Researcher: The target is the DUF403 domain-containing protein from Sulfolobaceae. These are the sequences we start from.
Target: MIKSTAYKVYWTGRYLERIENIARFGVYLANNGISIQEMNNILGVKDAFLYISNEFQLLREDIRGFGDEAVMNALSSLETTIYAKRDNLSKYFADILNTIIYLENMVEENLKPQFVSIMPKKQEEIGSQEKIKKS
Starting binder, the first reference: MSNLRFIVALISLLLKEGDYDEDSEFFNKALKFFFKLVSERAIISEEEAKKEFEEFIKNNDFTEKQKEILKKALDLFLQ

Computed backbone of the complex, before any changes:
């Protein structure tokens, strides 16, 4: 794994964890009748919806650098849940949580071949030269 | 801990405590070794993983700081 790909995998993992944590707490708080305004205070964010959408955009930029078709399809499903209706907060956060766990599984499956690969591909040389090609 | 969580934690450890810009060989050797352990996780015992780790350390000229980082990574893997 080249250094630029390692950074993308690391930050992908960080953004996945951040979105998962917010969604998991969101389910818990919504199930306890906590309003979105009070959730924002408890979670330490200004706007949980904006936080999730901003982290998702950063996630998408990094994951494009190494994601396969299965990963990109799961990413599209997560995007759909993030921008869905929020009239039922418990359902909203639960759909994000379930979809992000699925995406995490797809990312892990995508990385397994790299974990046992001993033959660097030509793509790694090209990728190390083109920092602006993260999409 | 899932394999993905471990890999993220490993890369975090290497980025924060290792010198990535001055020693890419150390980073790649560490990743390659722990990727191999992850691939064997379902069938390898803790004792076997520790034995492979000691051989990895013995067969390379790591600094004391690098050995400390690698030991932390092994502890994360064994959780």
């Amino acid at each position: 794994m080249i250094k630029s790909t390692a950074y993308k995998v690391y930050w992908t993992g960080r953004y996945l964890e951040r979105i998962e944590n917010i969604a998991r707490f969101g389910v818990y708080l919504a199930n306890n009748g906590i309003s979105i305004q009070e959730m924002n205070n408890i979670l330490g964010v200004k706007d949980a919806f904006l936080y999730i959408s901003n982290e998702f955009q950063l996630l998408r930029e990094d994951i494009r650098g190494f994601g396969d078709e299965a990963v990109m399809n799961a990413l599209s499903s997560l995007e759909t849940t993030i921008y869905a209706k929020r009239d039922n907060l418990s359902k909203y956060f639960a759909d994000i949580l379930n979809t992000i766990i699925y995406l995490e599984n797809m990312v892990e499956e995508n990385l397994k071949p790299q974990f046992v690969s001993i033959m660097p591909k030509k793509q790694e040389e090209i990728g190390s030269q083109e920092k602006i090609k993260k999409s | 801990m899932s394999n993905l969580r471990f890999i993220v934690a490993l890369i975090s450890l290497l980025l924060k405590e290792g010198d990535y810009d001055e020693d890419s060989e150390f980073f790649n050797k560490a990743l390659k070794f722990f990727f191999k352990l992850v691939s064997e996780r379902a069938i390898i015992s803790e004792e076997e993983a520790k034995k492979e780790f000691e051989e990895f350390i013995k067969n390379n000229d790591f600094t004391e700081k690098q050995k400390e980082i690698l030991k932390k990574a092994l502890d994360l893997f064994l959780q």

Modeller: All structures and binding effects discussed here are computed predictions; none has been measured.

Researcher: The first variant carries two replacements in the binder's helix 1, L15K and K16Y. In the reference, Leu15 sits against the target's Tyr7, while Lys16 only grazes the target's Tyr10. What is their effect on binding?

Modeller: Binding is predicted to suffer, so the reference stays. The model doesn't settle on a placement for either new side chain, so no new contacts can be named. One plausible reason is that a charged lysine replaces a greasy leucine beside an aromatic ring, but the two changes can't be separated.

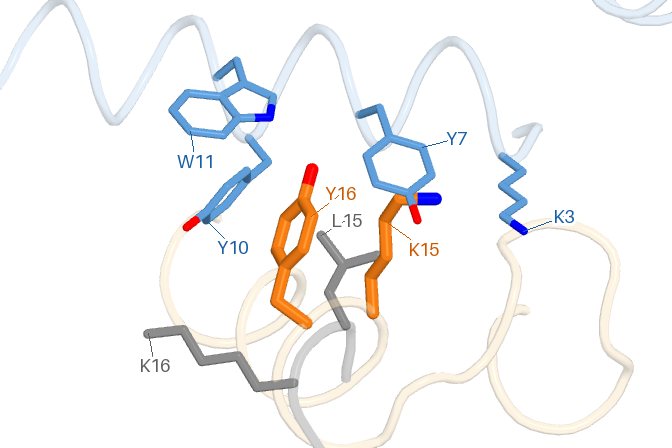
L15K and K16Y near the target's Lys3, Tyr7, Tyr10 and Trp11, with the old side chains gray, the new ones orange and the target's residues blue. In every panel, a dashed line is a polar contact in that particular model; the text follows the consensus of the predictions, so the two can differ.

Researcher: Next is N28Y, in helix 2. Asn28 lies at the edge of the interface, just brushing the target's Met1. Is this replacement affinity-enhancing, affinity-reducing or affinity-neutral?

Modeller: Affinity-reducing, by prediction, and the reference is kept. Tyr28 does find partners, the target's Ile118, Met119 and Ile132, but the pose shifts and the binder's Phe27 loses its contact with the target's Ala6. The bulkier side chain probably gains its contacts at the expense of others.

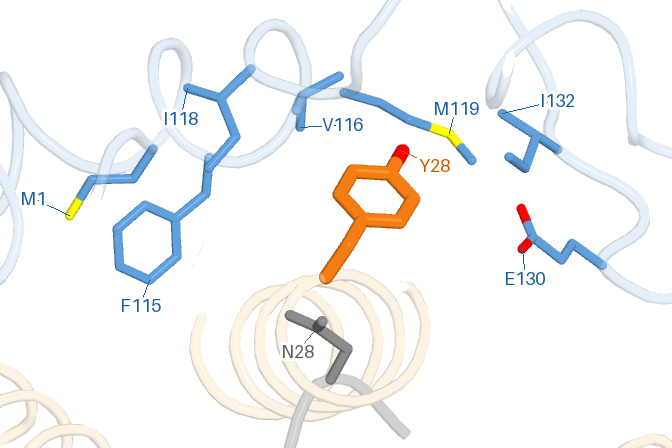
N28Y, with the target's Met1, Phe115, Val116, Ile118, Met119, Glu130 and Ile132.

Researcher: Now I11L in helix 1, a swap between two nonpolar side chains of equal size. Ile11 rests on the target's Val9. How does it affect the binder's recognition of the target?

Modeller: Recognition is predicted to improve, and this variant becomes the reference. Leu11 keeps Val9 and adds the target's Tyr10, with a small shift in pose. Leucine's different branching may let it reach both.

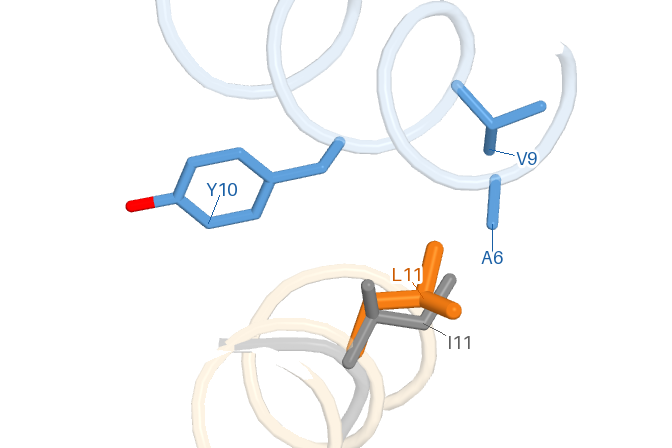
I11L beside the target's Ala6, Val9 and Tyr10.

Researcher: Building on that, V8T in helix 1 comes together with K32A in helix 2. Val8 touches the target's Tyr10 and Gly13; Lys32 has only a marginal contact with the target's Phe115. Will the pair let the binder engage the target more strongly?

Modeller: Yes, more strongly, according to the model, and the pair is carried forward. Thr8 keeps Tyr10 and Gly13 and also meets the target's Arg14, where a slightly polar side chain plausibly fits better than a purely greasy one. Ala32 stays marginal. The pose moves, and nothing here says how much each replacement contributes.

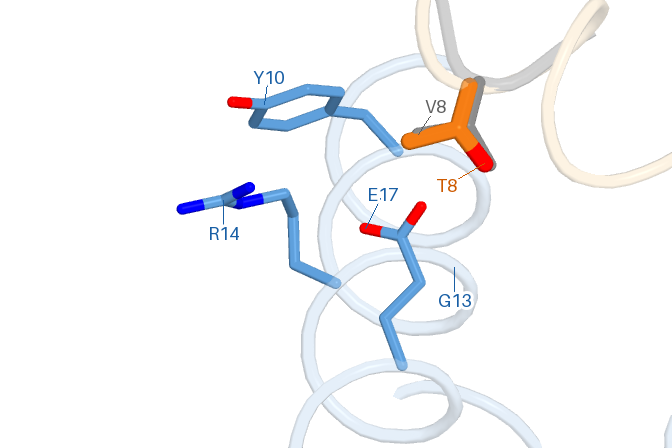
V8T, with the target's Tyr10, Gly13, Arg14 and Glu17.

Researcher: Another pair: S12G in helix 1 and L31Y in helix 2. Ser12 touches the target's Tyr10, and Leu31 sits on the target's Met1 and Phe115. Do these changes favour or disfavour binding?

Modeller: They are predicted to favour it, and the variant becomes the reference. Gly12 leaves only a trace of contact with Tyr10. Tyr31 keeps Met1, reaches the target's Pro113 and hydrogen-bonds to the backbone of the target's Leu111. In the shifted pose, the binder's Phe35 trades Phe115 for Pro113. Tyrosine's mix of aromatic ring and hydroxyl is a likely contributor, though S12G isn't tested apart from it.

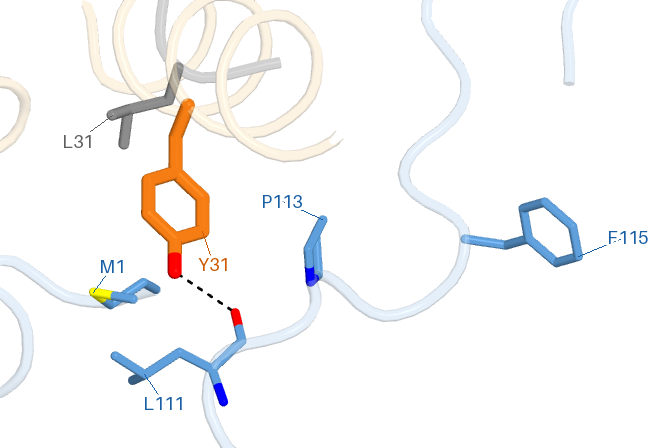
L31Y, with the target's Met1, Leu111, Pro113 and Phe115.

Researcher: Back to position 8, with T8L alone. Thr8 now touches the target's Tyr10, Gly13 and Arg14. Is this variant a poorer binder than the reference?

Modeller: Yes, a much poorer one by prediction, so Thr8 stays. Leu8 contacts the target's Val9 and Gly13 but loses Tyr10 and Arg14. The binder's Leu4 gains the target's Glu108 as the pose shifts, which doesn't make up for it. A larger, wholly nonpolar side chain seems ill suited to this spot.

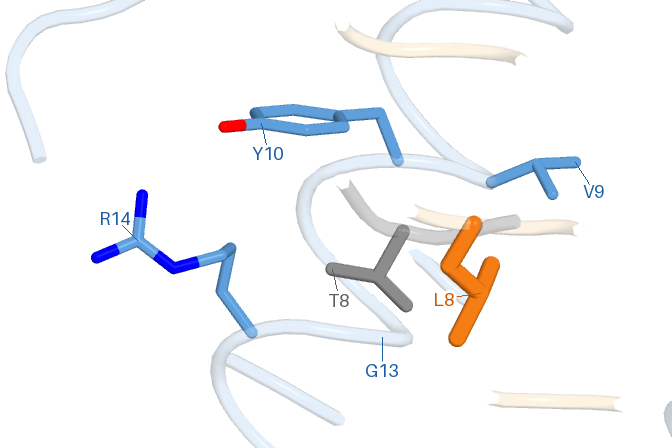
T8L, with the target's Val9, Tyr10, Gly13 and Arg14.

Researcher: What if position 8 returns to valine, alongside a change at position 4: L4I plus T8V, both in helix 1? Leu4 lies against the target's Glu104 and Val107, and Thr8 has the three contacts you just described. What happens to binding?

Modeller: Binding is predicted to suffer, and the reference is unchanged. Ile4 keeps Glu104 but loses Val107; Val8 keeps Tyr10 and Gly13 but loses Arg14. Both positions shed a contact, which may be the cause, but the blame can't be divided.

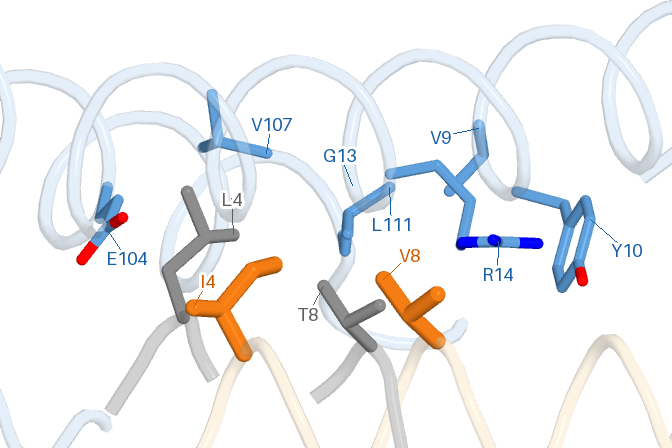
L4I and T8V, with the target's Val9, Tyr10, Gly13, Arg14, Glu104, Val107 and Leu111.

Researcher: The next variant combines G12F in helix 1 with N59D in helix 3. Gly12 is close to the target's Tyr10 but hardly meets it, and Asn59 has no lasting contact with the target. How would you categorise the pair?

Modeller: Affinity-reducing, as predicted; the reference holds. Phe12 does gain a contact with Tyr10, and Asp59 remains without one. The contacts alone don't explain the loss. A bulky ring may simply be hard to fit where glycine was.

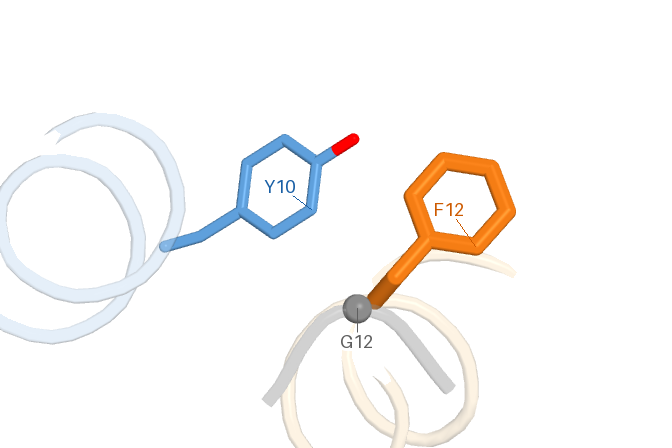
G12F beside the target's Tyr10.

Researcher: Consider F35Y in helix 2 with N59L in helix 3. Phe35 touches the target's Leu111, Lys112 and Pro113; Asn59 is still free of the target. What does this do to recognition?

Modeller: Recognition is predicted to be essentially the same, so the reference isn't replaced. Tyr35 keeps all three contacts and adds a hydrogen bond to the backbone of the target's Glu108, while Leu59 touches nothing. The extra bond brings no visible net gain, perhaps because it is offset elsewhere.

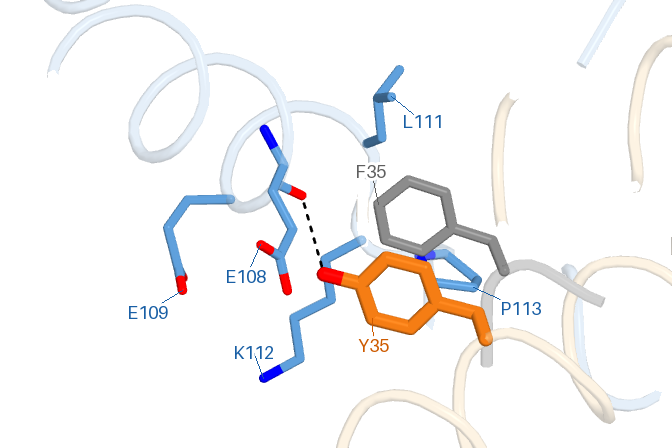
F35Y, with the target's Glu108, Glu109, Leu111, Lys112 and Pro113.

Researcher: Then Y20E, in the loop after helix 1, with F33G in helix 2. Tyr20 touches the target's Ile2 and Lys3 and hydrogen-bonds to the backbone of Met1 and Lys3. Phe33 has no steady target contact. Does the binder engage more strongly?

Modeller: No, far less strongly in the prediction, and the reference remains. Glu20 only skims Lys3, and the binder's Asp21 loses its salt bridge with that lysine. New contacts, from Arg5 to the target's Glu17 and from Glu22 to Lys3, don't compensate. Losing the aromatic side chain at 20 probably matters, but F33G may also contribute.

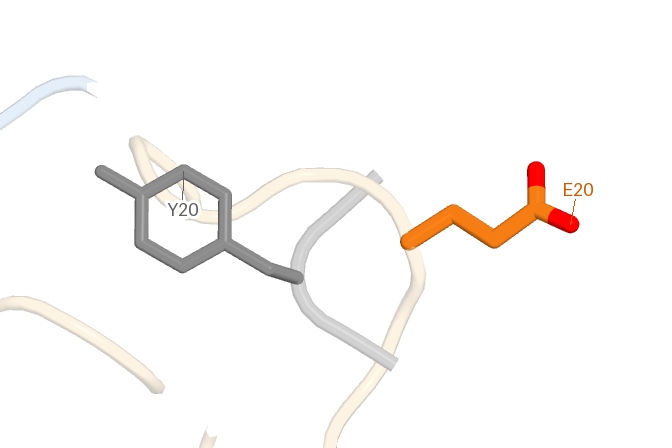
Y20E, with the old binder laid onto the new pose and no target residue close enough to be drawn.

Researcher: Two helix 1 replacements next, R5D and L15K. Arg5 lies along the target's Glu17 and forms a salt bridge with Glu20; Leu15 touches the target's Ala6 and Tyr7. Do they favour or disfavour binding?

Modeller: They strongly disfavour it, by prediction, and are not kept. Neither new side chain has a trustworthy placement. Still, R5D puts a negative charge where a positive one faced two glutamates, so repulsion is a reasonable inference, with L15K possibly adding to the harm.

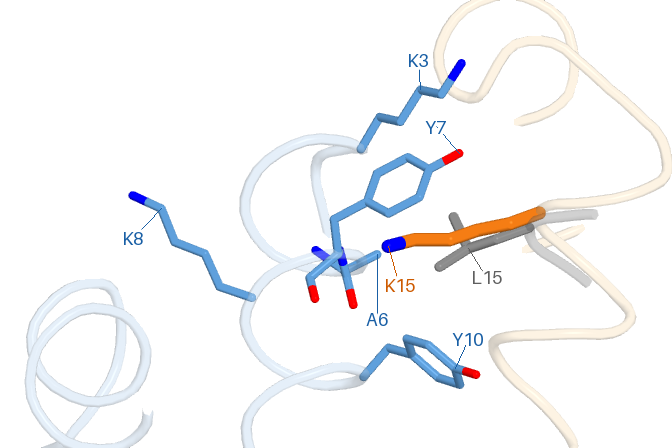
L15K, with the target's Lys3, Ala6, Tyr7, Lys8 and Tyr10.

Researcher: N59Y, by itself in helix 3, replaces a residue with no steady contact. Is it a poorer binder than the reference?

Modeller: No, an equivalent one as far as the model can tell, so the reference stands. Tyr59 just reaches the target's Ile118, presumably too lightly to matter.

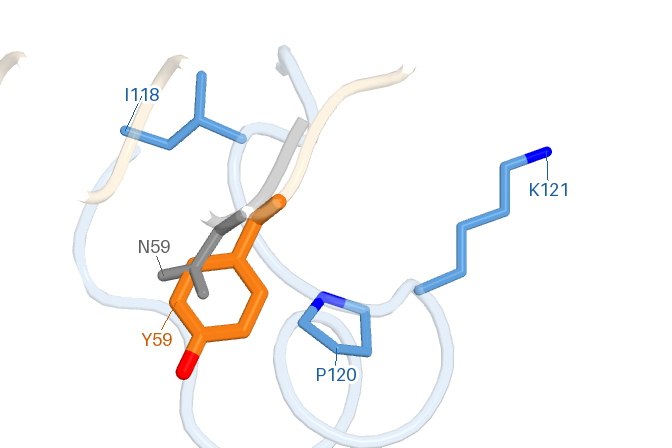
N59Y, with the target's Ile118, Pro120 and Lys121.

Researcher: Now L4W in helix 1 with Y31F in helix 2. Leu4 touches the target's Glu104 and Val107; Tyr31 touches Met1 and Pro113 and hydrogen-bonds to Leu111's backbone. What is the effect?

Modeller: Binding is predicted to suffer, and the reference is kept. Trp4 gains many contacts, including the target's Val9, Gly13, Leu16 and Leu111, plus a hydrogen bond to Glu104's backbone. But Phe31 keeps only Met1, the binder's Asn3 leaves the target's Glu108, and Arg5 swaps Glu20 for Glu17. Phenylalanine has no hydroxyl to replace the lost hydrogen bond, which may be part of the cost.

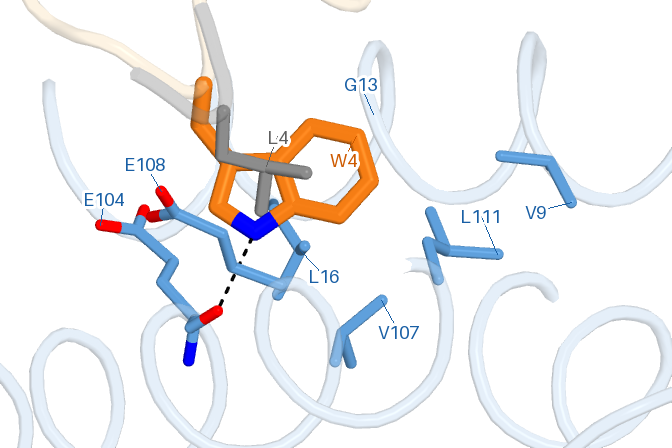
L4W, with the target's Val9, Gly13, Leu16, Glu104, Val107, Glu108 and Leu111.

Researcher: T8V returns, this time with L15A, both in helix 1. Thr8 meets Tyr10, Gly13 and Arg14, and Leu15 meets Ala6 and Tyr7. Enhancing, reducing or neutral?

Modeller: Strongly affinity-reducing, as predicted, so neither is adopted. Val8 holds only Tyr10, and Ala15 has no steady contact. Around them, Asp21, Phe27 and Asn28 of the binder lose contacts with the target's Lys3, Ala6 and Met1. Alanine is probably too small to fill leucine's place, though T8V shares the blame.

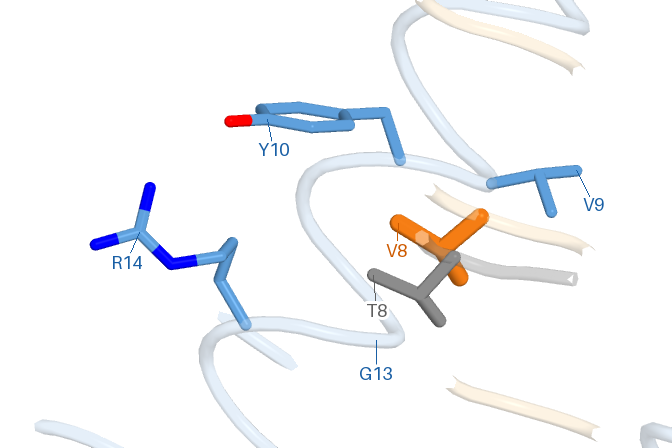
T8V, with the target's Val9, Tyr10, Gly13 and Arg14.

Researcher: At the start of helix 1, N3K. Asn3 touches the target's Glu108 and hydrogen-bonds to it. How is recognition affected?

Modeller: Recognition is predicted to improve, and N3K joins the reference. Lys3 still lies against Glu108, and its positive charge suits that acidic residue. In the shifted pose, the binder's Leu4 trades Val107 for Glu108, with a backbone hydrogen bond, and Ile7 reaches the target's Leu111.

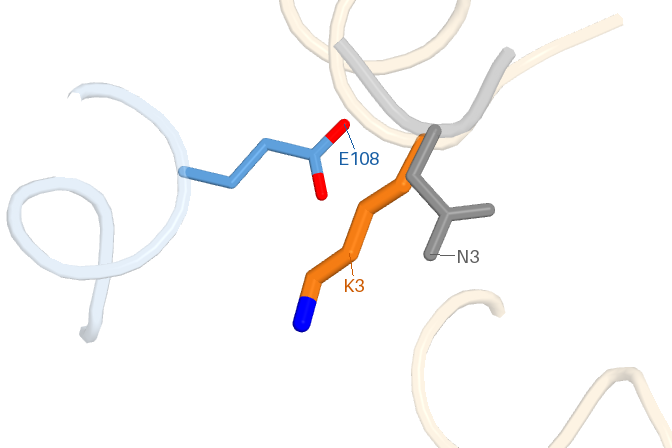
N3K beside the target's Glu108.

Researcher: And the opposite charge there, K3E? The binder's Lys3 now rests on Glu108. Does glutamate strengthen the engagement?

Modeller: No, it is predicted to weaken it greatly, and Lys3 stays. Glu3 brings like charge close to Glu108, so repulsion is the likely cause. The binder's Ile7, Asp21 and Phe27 also lose contacts with Leu111, Lys3 and Ala6 of the target.

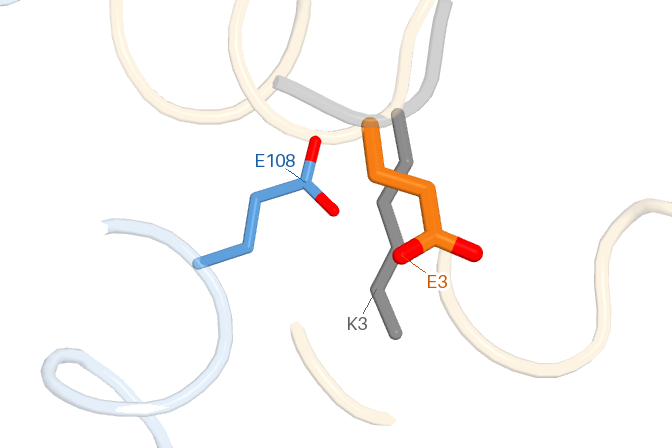
K3E beside the target's Glu108.

Researcher: In the loop, D21N. Asp21 touches the target's Lys3 and forms a salt bridge with it. Does the replacement favour or disfavour binding?

Modeller: Neither, by prediction; the reference is unchanged. Asn21 has only a faint contact with Lys3. The salt bridge goes, yet little is lost, so it may be contributing little overall.

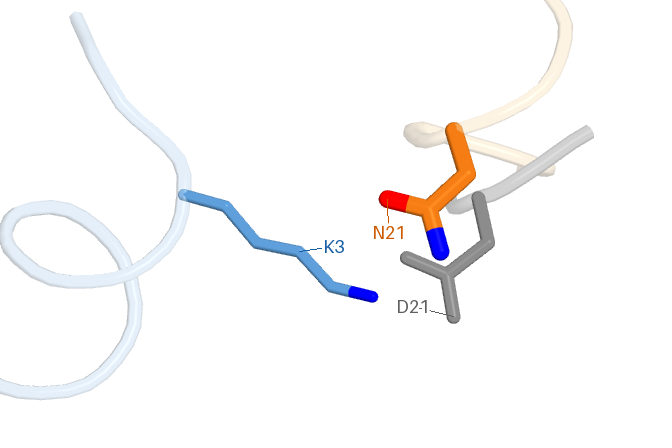
D21N beside the target's Lys3.

Researcher: Position 15 again, with L15I alone. Leu15 touches the target's Ala6 and Tyr7. Is the variant poorer than the reference?

Modeller: Yes, a poorer binder in the model, so Leu15 remains. Ile15 touches Tyr10 instead of Ala6 and Tyr7. The binder's Arg5 gains a salt bridge with Glu17, without rescuing the result. Even a nonpolar side chain of equal size seems to fit less well if its shape differs.

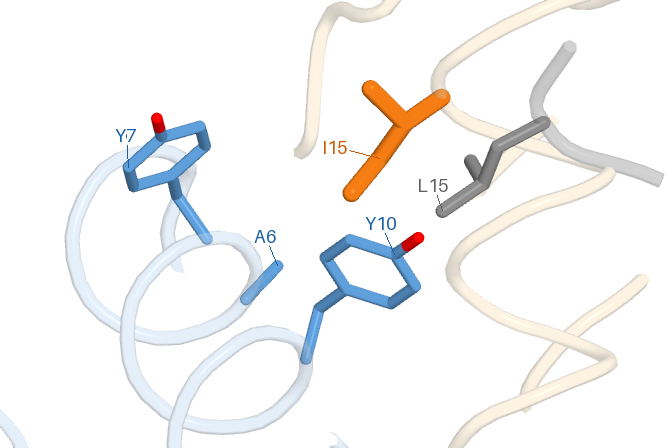
L15I, with the target's Ala6, Tyr7 and Tyr10.

Researcher: And an aromatic there, L15Y, replacing the same leucine and its contacts with Ala6 and Tyr7?

Modeller: Binding is predicted to suffer badly, and Leu15 is retained. Tyr15 keeps Tyr7 and gains the target's Lys3, but loses Ala6. The binder's Ile7 loses Leu111, and Tyr20 loses its hydrogen bond to Lys3's backbone. The larger ring probably disturbs its surroundings.

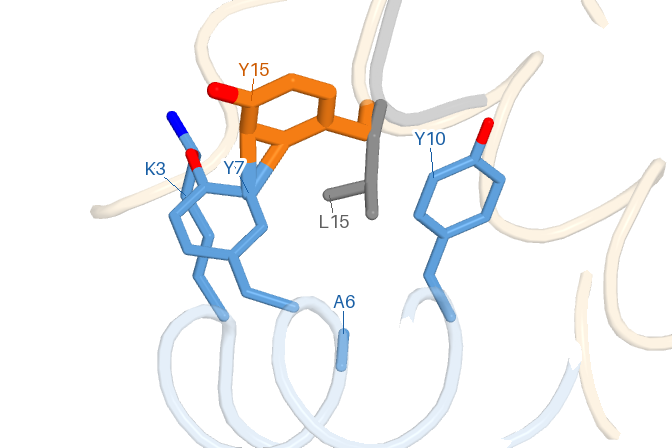
L15Y, with the target's Lys3, Ala6, Tyr7 and Tyr10.

Researcher: Which design is best overall, then?

Modeller: The reference carrying N3K, V8T, I11L, S12G, L31Y and K32A. It is predicted to bind far better than the starting design.
Final binder: MSKLRFITALLGLLLKEGDYDEDSEFFNKAYAFFFKLVSERAIISEEEAKKEFEEFIKNNDFTEKQKEILKKALDLFLQ

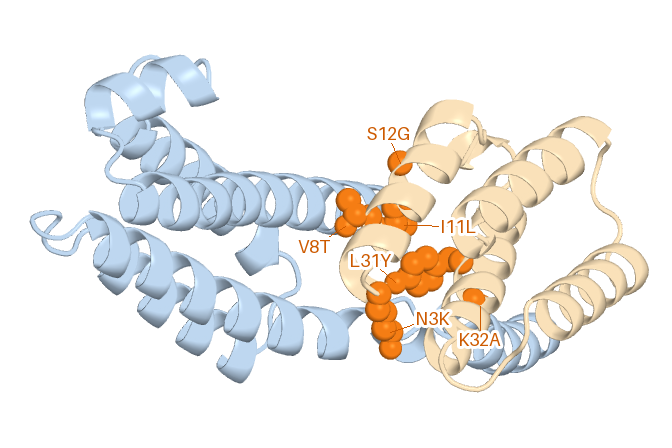
The whole final complex, with the target pale blue, the binder pale orange and the side chains that differ from the start as orange spheres.

Researcher: What does this target want from a binder?

Modeller: The predictions favour a helix 1 matched to the target position by position. Opposite the target's Glu108, position 3 wants a positive charge and should avoid a negative one. Arg5 suits Glu17 and Glu20, though its reversal was tried only alongside L15K. Position 8 favours small, slightly polar threonine: leucine alone is much worse, while valine appears only in losing pairs. Leucine is preferred over isoleucine at 11, and at 15 over isoleucine and tyrosine; lysine and alanine at 15 also fail, but in combinations. Leu4 looks worth keeping, with the same caution.

Around the target's first residues and Leu111 to Pro113, the predictions favour tyrosine at 20 and 31, which offers both a ring and a hydrogen bond, though neither is tested alone. Position 35 accepts phenylalanine or tyrosine. Avoid bulk at 28 and, more tentatively, at 12. Positions 21 and 59 look tolerant of the neutral replacements tried alone. Above all, a new contact is no guarantee of a gain: several losing variants add contacts while disturbing others.